User: My target is an anti-anti-sigma factor from Pseudonocardia: MTRPRPHTHVMLVEKREHPTGAVLLTIHGEIDAATSPALERRLRDYSGTTDRVVLDLREVTFLSVHAITMLTATHTHAASRGTALQLIVGRGSPVERALLVTDRLHPSPLAITITDER

My starting minibinder is: MSEKAKKLLEKYFSYKKIFNSYYAELKKLFEKNPEKIKPSSEMVEIFLKALEAYLRADTILYYLEKEDPEFAEELFEKLMKKFEEMIEEYAKRQ

In silico complex, binder last:
């Protein structure tokens, strides 16, 4: 994992694997047009190789419209290969607020778990 | 006001200005396009840019609330009022 540069948007990805084969990705920082391609690539790499990818967004500080579009497309791609994408979102967080706003415009197929826990 | 709150407020007004600019452009497109049909590609593009600026501004207010809750709430109410106006008008083209 390379250090983030001081003049760019920062996104850090922590990976864990569960004994069942599920993959947990904990994301820190911002997910937007600048950081989305790296995340998209990682999510697509897991598609078809595991039954489930859990994307923990509780430490995400901003989720852009572009990122939500990317996650929606990735959900569809992963599902076609037998991989479920599940999101963990903090209640009242900027991520939840962005998802609620975009859901008003186009109902989301994303599987979202809202939690009060970190 | 703390230095952290001042920096957040500066960023908030920057994104609010961007939102207002795209919303003004969108209003001109609303006048050109009949309500009962799907939005044009141009209208969709400008709407998405306004939406992005709104989300950026809204997120900054979330962090400003931790520094100055009463002031952040005041700003949020003003931002939300304009945002709801935009959504209501856009929805007429669905």
């Amino acid at each position: 994992m390379t250090r983030p540069r001081p003049h760019t948007h920062v996104m850090l990805v922590e990976k864990r694997e569960h004994p069942t084969g599920a993959v947990l990705l904990t994301i820190h920082g911002e997910i937007d047009a600048a950081t989305s391609p790296a995340l998209e690539r990682r999510l697509r790499d897991y598609s078809g190789t595991t039954d489930r990818v859990v994307l923990d967004l509780r430490e995400v500080t901003f989720l852009s419209v572009h990122a939500i579009t990317m996650l929606t497309a990735t959900h569809t791609h992963a599902a076609s290969r037998g991989t479920a994408l599940q999101l963990i979102v903090g209640r009242g967080s900027p991520v939840e607020r962005a998802l609620l706003v975009t859901d008003r415009l186009h109902p989301s197929p994303l599987a979202i778990t809202i939690t009060d826990e970190r | 006001m703390s230095e952290k709150a001042k920096k957040l407020l500066e960023k908030y007004f920057s994104y609010k200005k961007i939102f207002n600019s795209y919303y003004a452009e969108l209003k001109k497109l609303f006048e050109k396009n009949p309500e009962k049909i799907k939005p044009s590609s141009e209208m969709v593009e400008i709407f998405l840019k306004a939406l992005e600026a709104y989300l950026r501004a809204d997120t900054i207010l979330y962090y400003l609330e931790k520094e100055d809750p009463e002031f952040a709430e005041e700003l949020f109410e003003k931002l939300m009022k304009k945002f709801e106006e935009m959504i209501e008008e856009y929805a007429k083209r669905q």

How does it sit?

Reply: Every structure and outcome here is computed, with nothing measured. The binder leans mainly on its second helix. Its Phe47, Leu51, Leu55, Thr59, Tyr62 and Tyr63 cover a largely nonpolar target surface that includes Phe62, Val65, Pro94, Val101 and Leu105. Binder Arg56 forms salt bridges with target Glu30 and Asp32. From the third helix, Phe83 meets target Val101 and Glu84 pairs with target Arg104.

User: Each design alters the parent, the best binder so far. Binder Leu55 touches target Phe62, Ala98 and Val101, and Tyr63 touches target Thr61 and Pro94. Does L55E with Y63A hold on more tightly?

Reply: Seemingly not; its predicted grip loosens greatly. No reliable binding pose emerges. Putting a charge in a greasy patch and removing a ring could both cost.

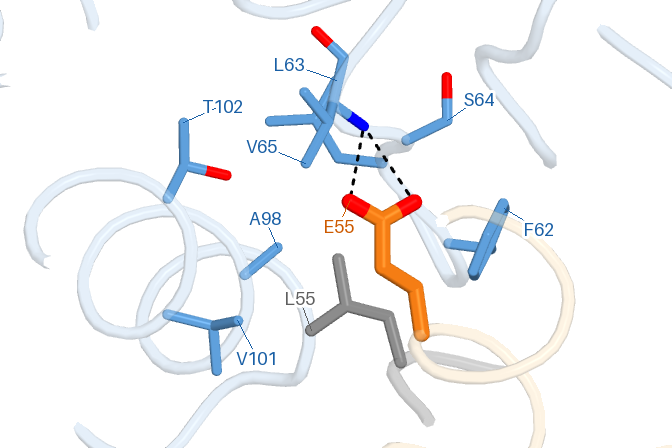
L55E near target Phe62, Ala98 and Val101, with the old side chain gray, the new one orange and target residues blue. Throughout, dashed lines are the polar contacts of just the one model drawn; the discussion ignores those that don't recur across predictions.

User: Binder Tyr62 lies against target Ser93 and Pro94. Any benefit from Y62M with Y63V?

Reply: None. The pair is a predicted liability. Met62 keeps those contacts and adds target Arg97, but Val63 loses hold of the target, perhaps being too short.

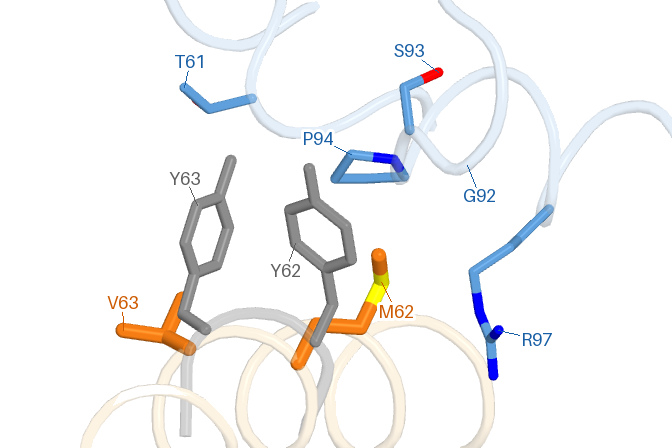
Y62M and Y63V near target Thr61, Pro94 and Arg97.

User: Binder Leu48 grazes target Val65. What's your verdict on L48A with Y63W?

Reply: A hindrance, as modelled. Ala48 loses that touch, and Trp63 keeps target Thr61 but not Pro94. Either loss may matter.

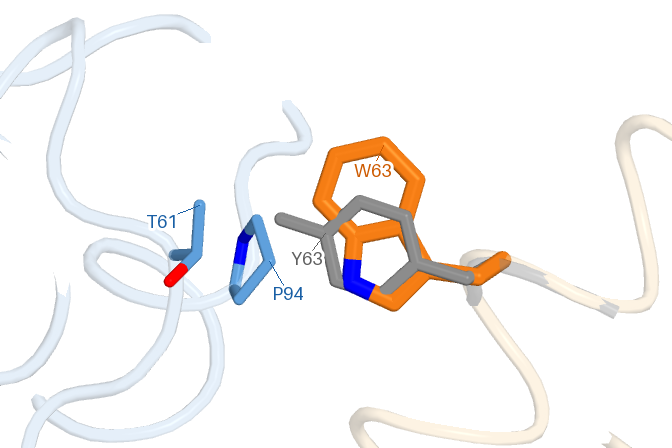
Y63W near target Thr61 and Pro94.

User: Binder Glu52 hydrogen-bonds to the backbone of target Val65, and Thr59 touches target Phe62 and Pro94. Do E52N and T59A tighten the hold?

Reply: Seemingly yes, in the prediction, so this becomes the parent. Asn52 keeps the hydrogen bond without a charge, and Ala59 keeps Pro94. Binder Tyr62 gains target Gly92, while Leu55 leaves target Phe62. Smaller side chains may let the helix settle better, though neither swap can be credited alone.

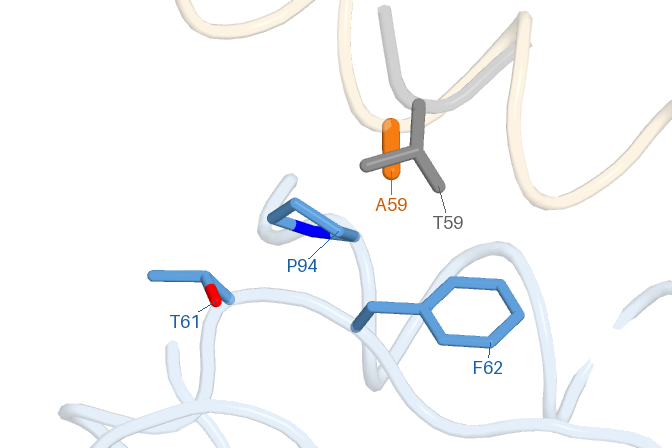
T59A near target Phe62 and Pro94.

User: Binder Leu51 rests on target Val65, and Asp58 forms a salt bridge with target Arg97. Any benefit from L51V with D58W?

Reply: Yes, a predicted benefit, and both carry forward into the new parent. Val51 brushes target Val65, Val101 and Leu105. Trp58 spreads over target Ser93, Pro94 and Arg97, and binder Leu55 also reaches Arg97. The broad ring plausibly buries enough surface to outweigh an exposed salt bridge.

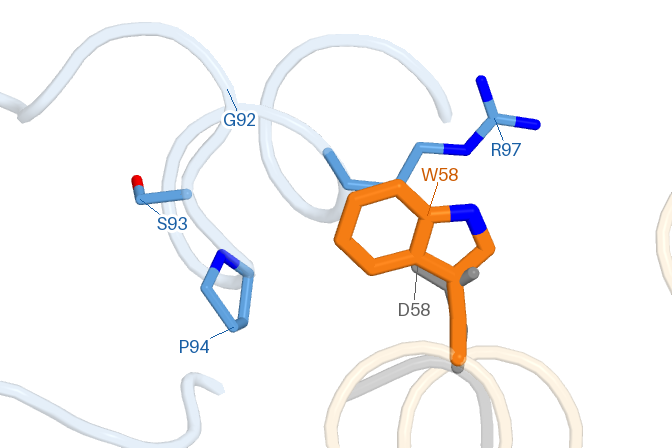
D58W near target Ser93, Pro94 and Arg97.

User: Binder Ala59 touches target Pro94, and Tyr62 covers target Gly92, Ser93 and Pro94. Do A59P and Y62K help or hinder?

Reply: They hinder badly, by prediction. Pro59 still meets Pro94, but Lys62 finds no stable partner, and binder Trp58 and Tyr63 lose contacts. Proline may distort the helix, and lysine lacks a flat face for this surface.

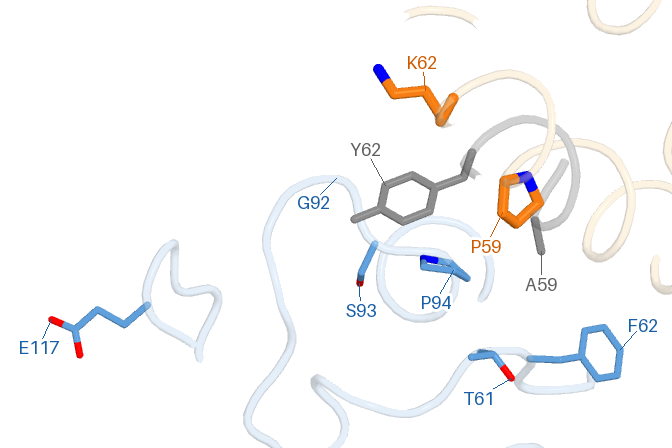
A59P and Y62K near target Gly92, Ser93 and Pro94.

User: Binder Lys11 has no lasting target contact. Does K11R with Y62H, replacing that same tyrosine, grip harder?

Reply: Seemingly not; the predicted grip stays similar. Arg11 skims target Glu30. His62 touches target Pro94 and hydrogen-bonds to the Gly92 backbone, so a smaller polar ring appears adequate.

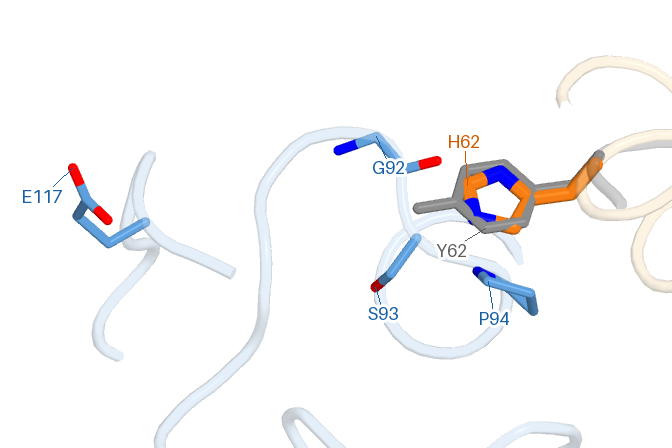
Y62H near target Gly92 and Pro94.

User: Binder Tyr54 grazes target Arg97 and Val101, and Ala59 sits on target Pro94. Anything gained from Y54W with A59M?

Reply: No, they are a large predicted liability. Trp54 presses more fully on both its partners, and Met59 adds target Phe62. The contacts don't explain the drop, though extra bulk might crowd the interface.

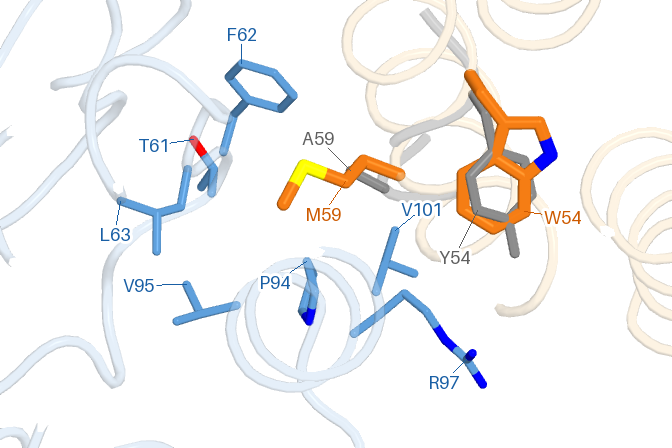
Y54W and A59M near target Phe62, Pro94, Arg97 and Val101.

User: Like Lys11, binder loop residue Glu35 makes no regular contact. Your verdict on K11R with E35G?

Reply: Neither help nor hindrance is predicted. Arg11 meets target His7, Gly35 stays clear, and binder Tyr62 loses target Gly92. These changes seem peripheral.

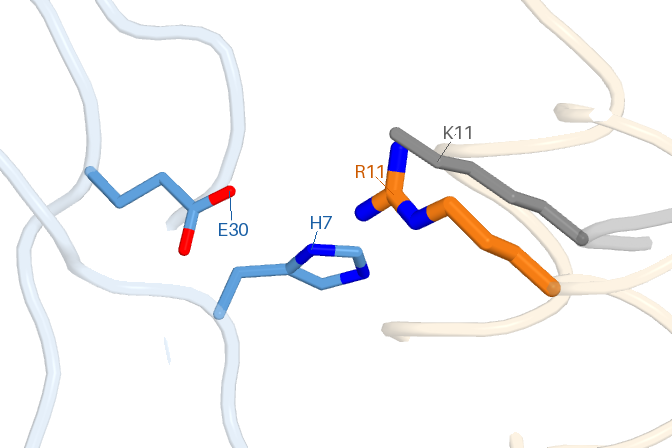
K11R near target His7 and Glu30.

User: Binder Leu55 now touches target Arg97, Ala98 and Val101, while Tyr62 covers target Gly92 through Pro94. Is the hold tighter with L55Y and Y62V?

Reply: Seemingly not; it is predicted to be far looser. The binder finds no dependable placement. Tyrosine may overfill leucine's space, while valine removes a ring.

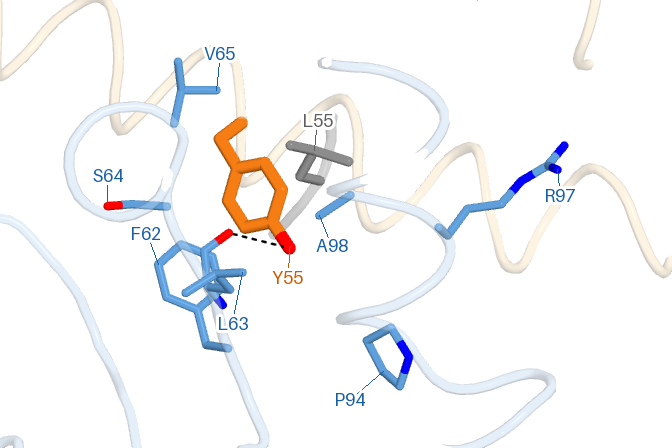
L55Y near target Phe62, Arg97 and Ala98.

User: Neither binder Lys11 nor Gln94 engages the target steadily. Any benefit from K11R with Q94M?

Reply: No predicted benefit, no harm. Arg11 stays free. Met94 reaches target Leu105, but a contact from the chain's flexible end probably adds little.

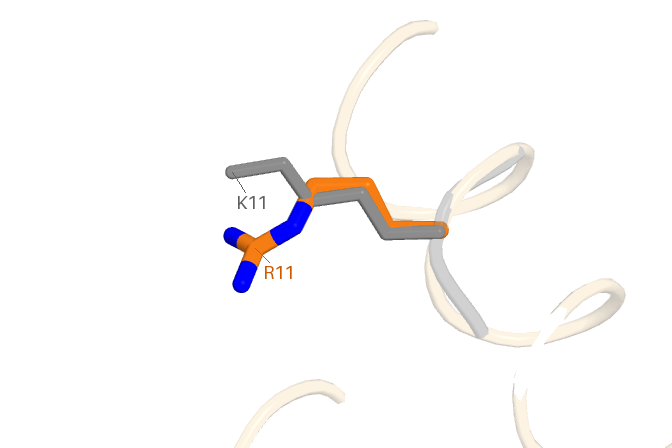
K11R, with no target residue close enough to draw.

User: Binder Asn52 bonds to the backbone of target Val65, and Phe83 touches target Val101. How do you judge N52R with F83M?

Reply: A major hindrance, as computed. Arg52 loses the hydrogen bond and only brushes target Phe62. Met83 keeps Val101, but binder Leu55 slips off it. Arginine seems ill-suited to a bond that both glutamate and asparagine make.

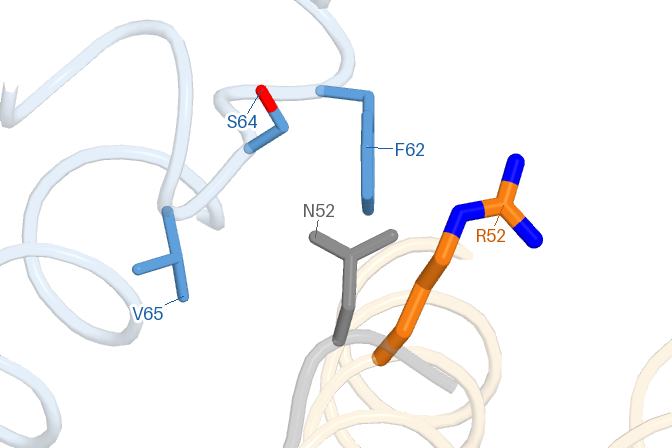
N52R near target Phe62 and Val65.

User: Binder Tyr63 now touches only target Thr61, and Ala91 has no steady partner. Do Y63F and A91K strengthen the grip?

Reply: Seemingly not; the modelled grip is about the same. Phe63 keeps Thr61 and Lys91 stays clear, suggesting the tyrosine's hydroxyl is dispensable.

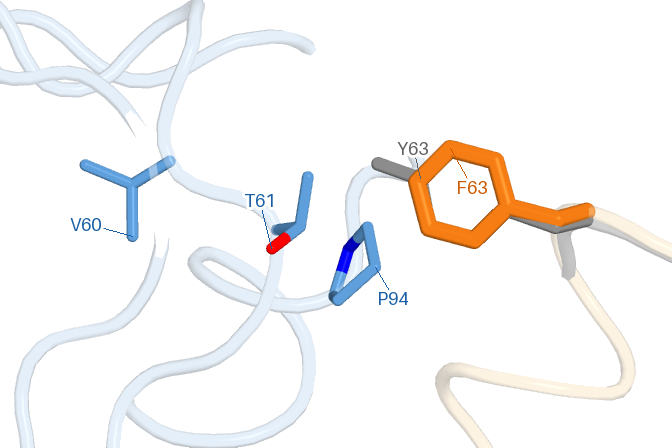
Y63F near target Thr61 and Pro94.

User: Any benefit from Y62H, at the target's Gly92 to Pro94 stretch, with P69K, where the binder makes no steady contact?

Reply: No benefit or harm is expected. His62 again bonds to the Gly92 backbone and touches Pro94, apparently standing in for tyrosine. Lys69 finds no partner.

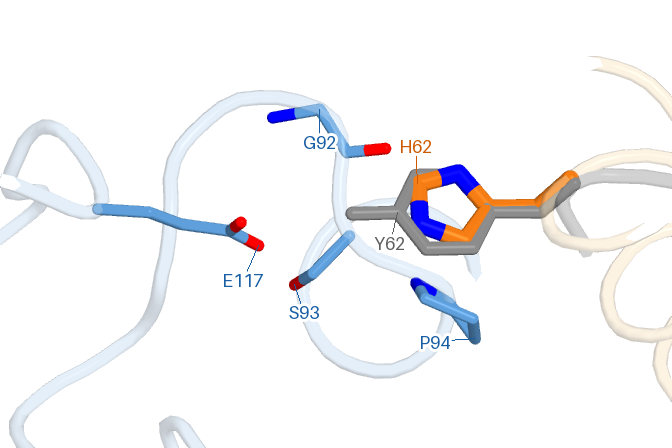
Y62H near target Gly92, Ser93 and Pro94.

User: Binder Lys11 and Met86 both lack lasting contacts. Are K11R and M86I a help or a hindrance?

Reply: Neither, really, by prediction. Arg11 skims target Glu30, and Ile86 stays off the target. Binder Ile87 settles against target Arg104 and Leu105, evidently to little effect.

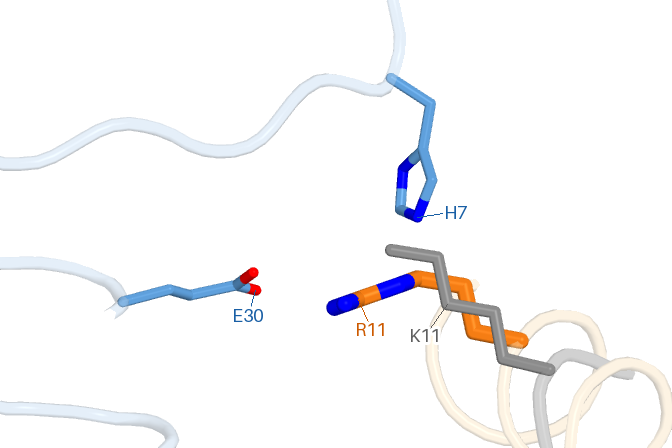
K11R near target His7 and Glu30.

User: Binder Leu55 and Phe83 share target Val101. Does L55Y with F83S hold on better?

Reply: Seemingly not; the predicted hold weakens sharply. Tyr55 touches target Phe62, Val65, Ala98 and Val101, and hydrogen-bonds to Thr102 and the Ala98 backbone. Ser83 leaves Val101 and merely grazes target Arg97. Losing that ring may outweigh the new bonds, or tyrosine may fit poorly despite them.

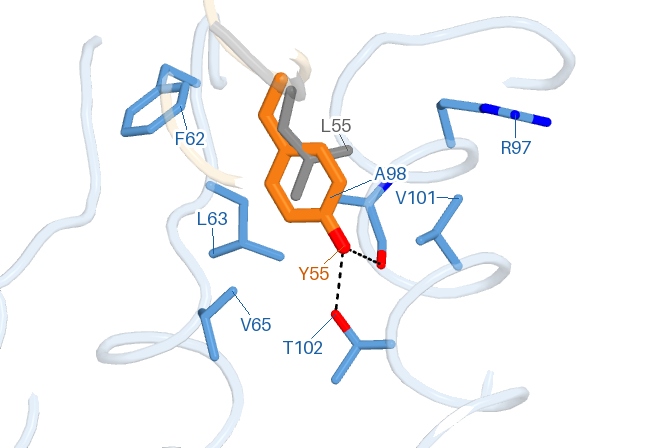
L55Y near target Ala98, Val101 and Thr102.

User: Binder Leu55 meets target Arg97, Ala98 and Val101, and Tyr63 meets target Thr61. Any gain from L55W with Y63N?

Reply: None. They are a severe predicted liability, with no trustworthy pose. Tryptophan is probably too bulky, although losing the ring at 63 may contribute.

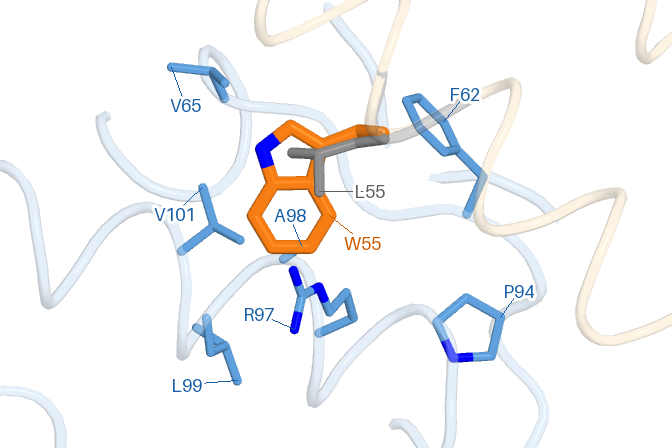
L55W laid onto the parent's pose, near target Arg97, Ala98 and Val101.

User: Binder Phe47 rests on target Leu105, and Tyr54 skims target Arg97 and Val101. What's the verdict on F47K with Y54F?

Reply: A large predicted hindrance. Lys47 loses Leu105, Phe54 only grazes Val101, and neighbouring contacts rearrange. Trading a nonpolar contact for a charge is the likelier cause.

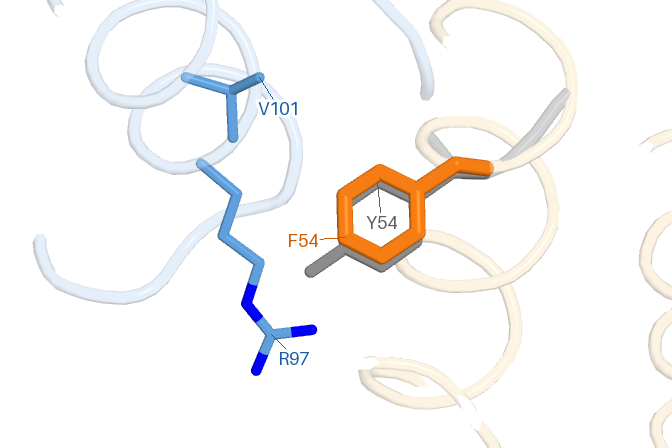
Y54F near target Arg97 and Val101.

User: Binder Trp58 covers target Ser93, Pro94 and Arg97, and Ile87 lightly touches target Arg104 and Leu105. Do W58V and I87Y tighten the grip?

Reply: Seemingly not; the predicted grip loosens. Tyr87 lies against both its partners and bonds to the Arg104 backbone, but Val58 just brushes Arg97. The tryptophan's coverage is probably worth more.

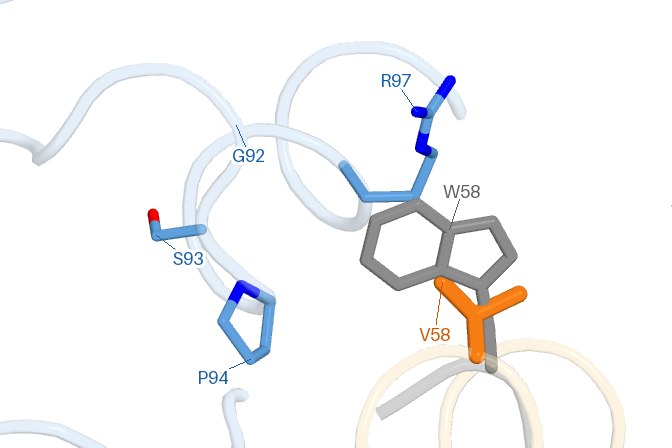
W58V near target Ser93, Pro94 and Arg97.

User: Which design is best overall?

Reply: The one carrying L51V, E52N, D58W and T59A, with a confidently modelled interface and better predicted binding than the start: MSEKAKKLLEKYFSYKKIFNSYYAELKKLFEKNPEKIKPSSEMVEIFLKAVNAYLRAWAILYYLEKEDPEFAEELFEKLMKKFEEMIEEYAKRQ

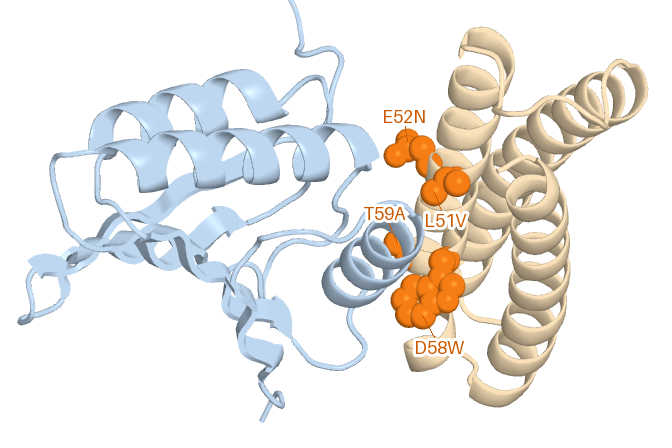
The final complex, with the target pale blue, the binder pale orange and changed side chains as orange spheres.

User: So what does this target want from a binder?

Reply: The predictions favor a nonpolar centre: binder Leu55 against target Arg97, Ala98 and Val101, flanked by Phe83 on Val101 and Phe47 on Leu105. Around target Pro94, they favor a broad ring at binder position 58, a small residue at 59, and tyrosine or histidine at 62. Tyrosine or phenylalanine at 63 covers target Thr61.

Binder Asn52 supplies the hydrogen bond to the target's Val65 backbone. Arg56 pairs with target Glu30 and Asp32, and Glu84 with target Arg104, though neither binder residue was varied.

Because the swaps come in pairs, individual blame is uncertain. Still, the predictions argue against charge at binder positions 47 and 55, large rings at 55, arginine at 52, proline or bulk at 59, and stripping the rings from 58, 62, 63 or 83. Extra contacts at the fringe bring little predicted gain.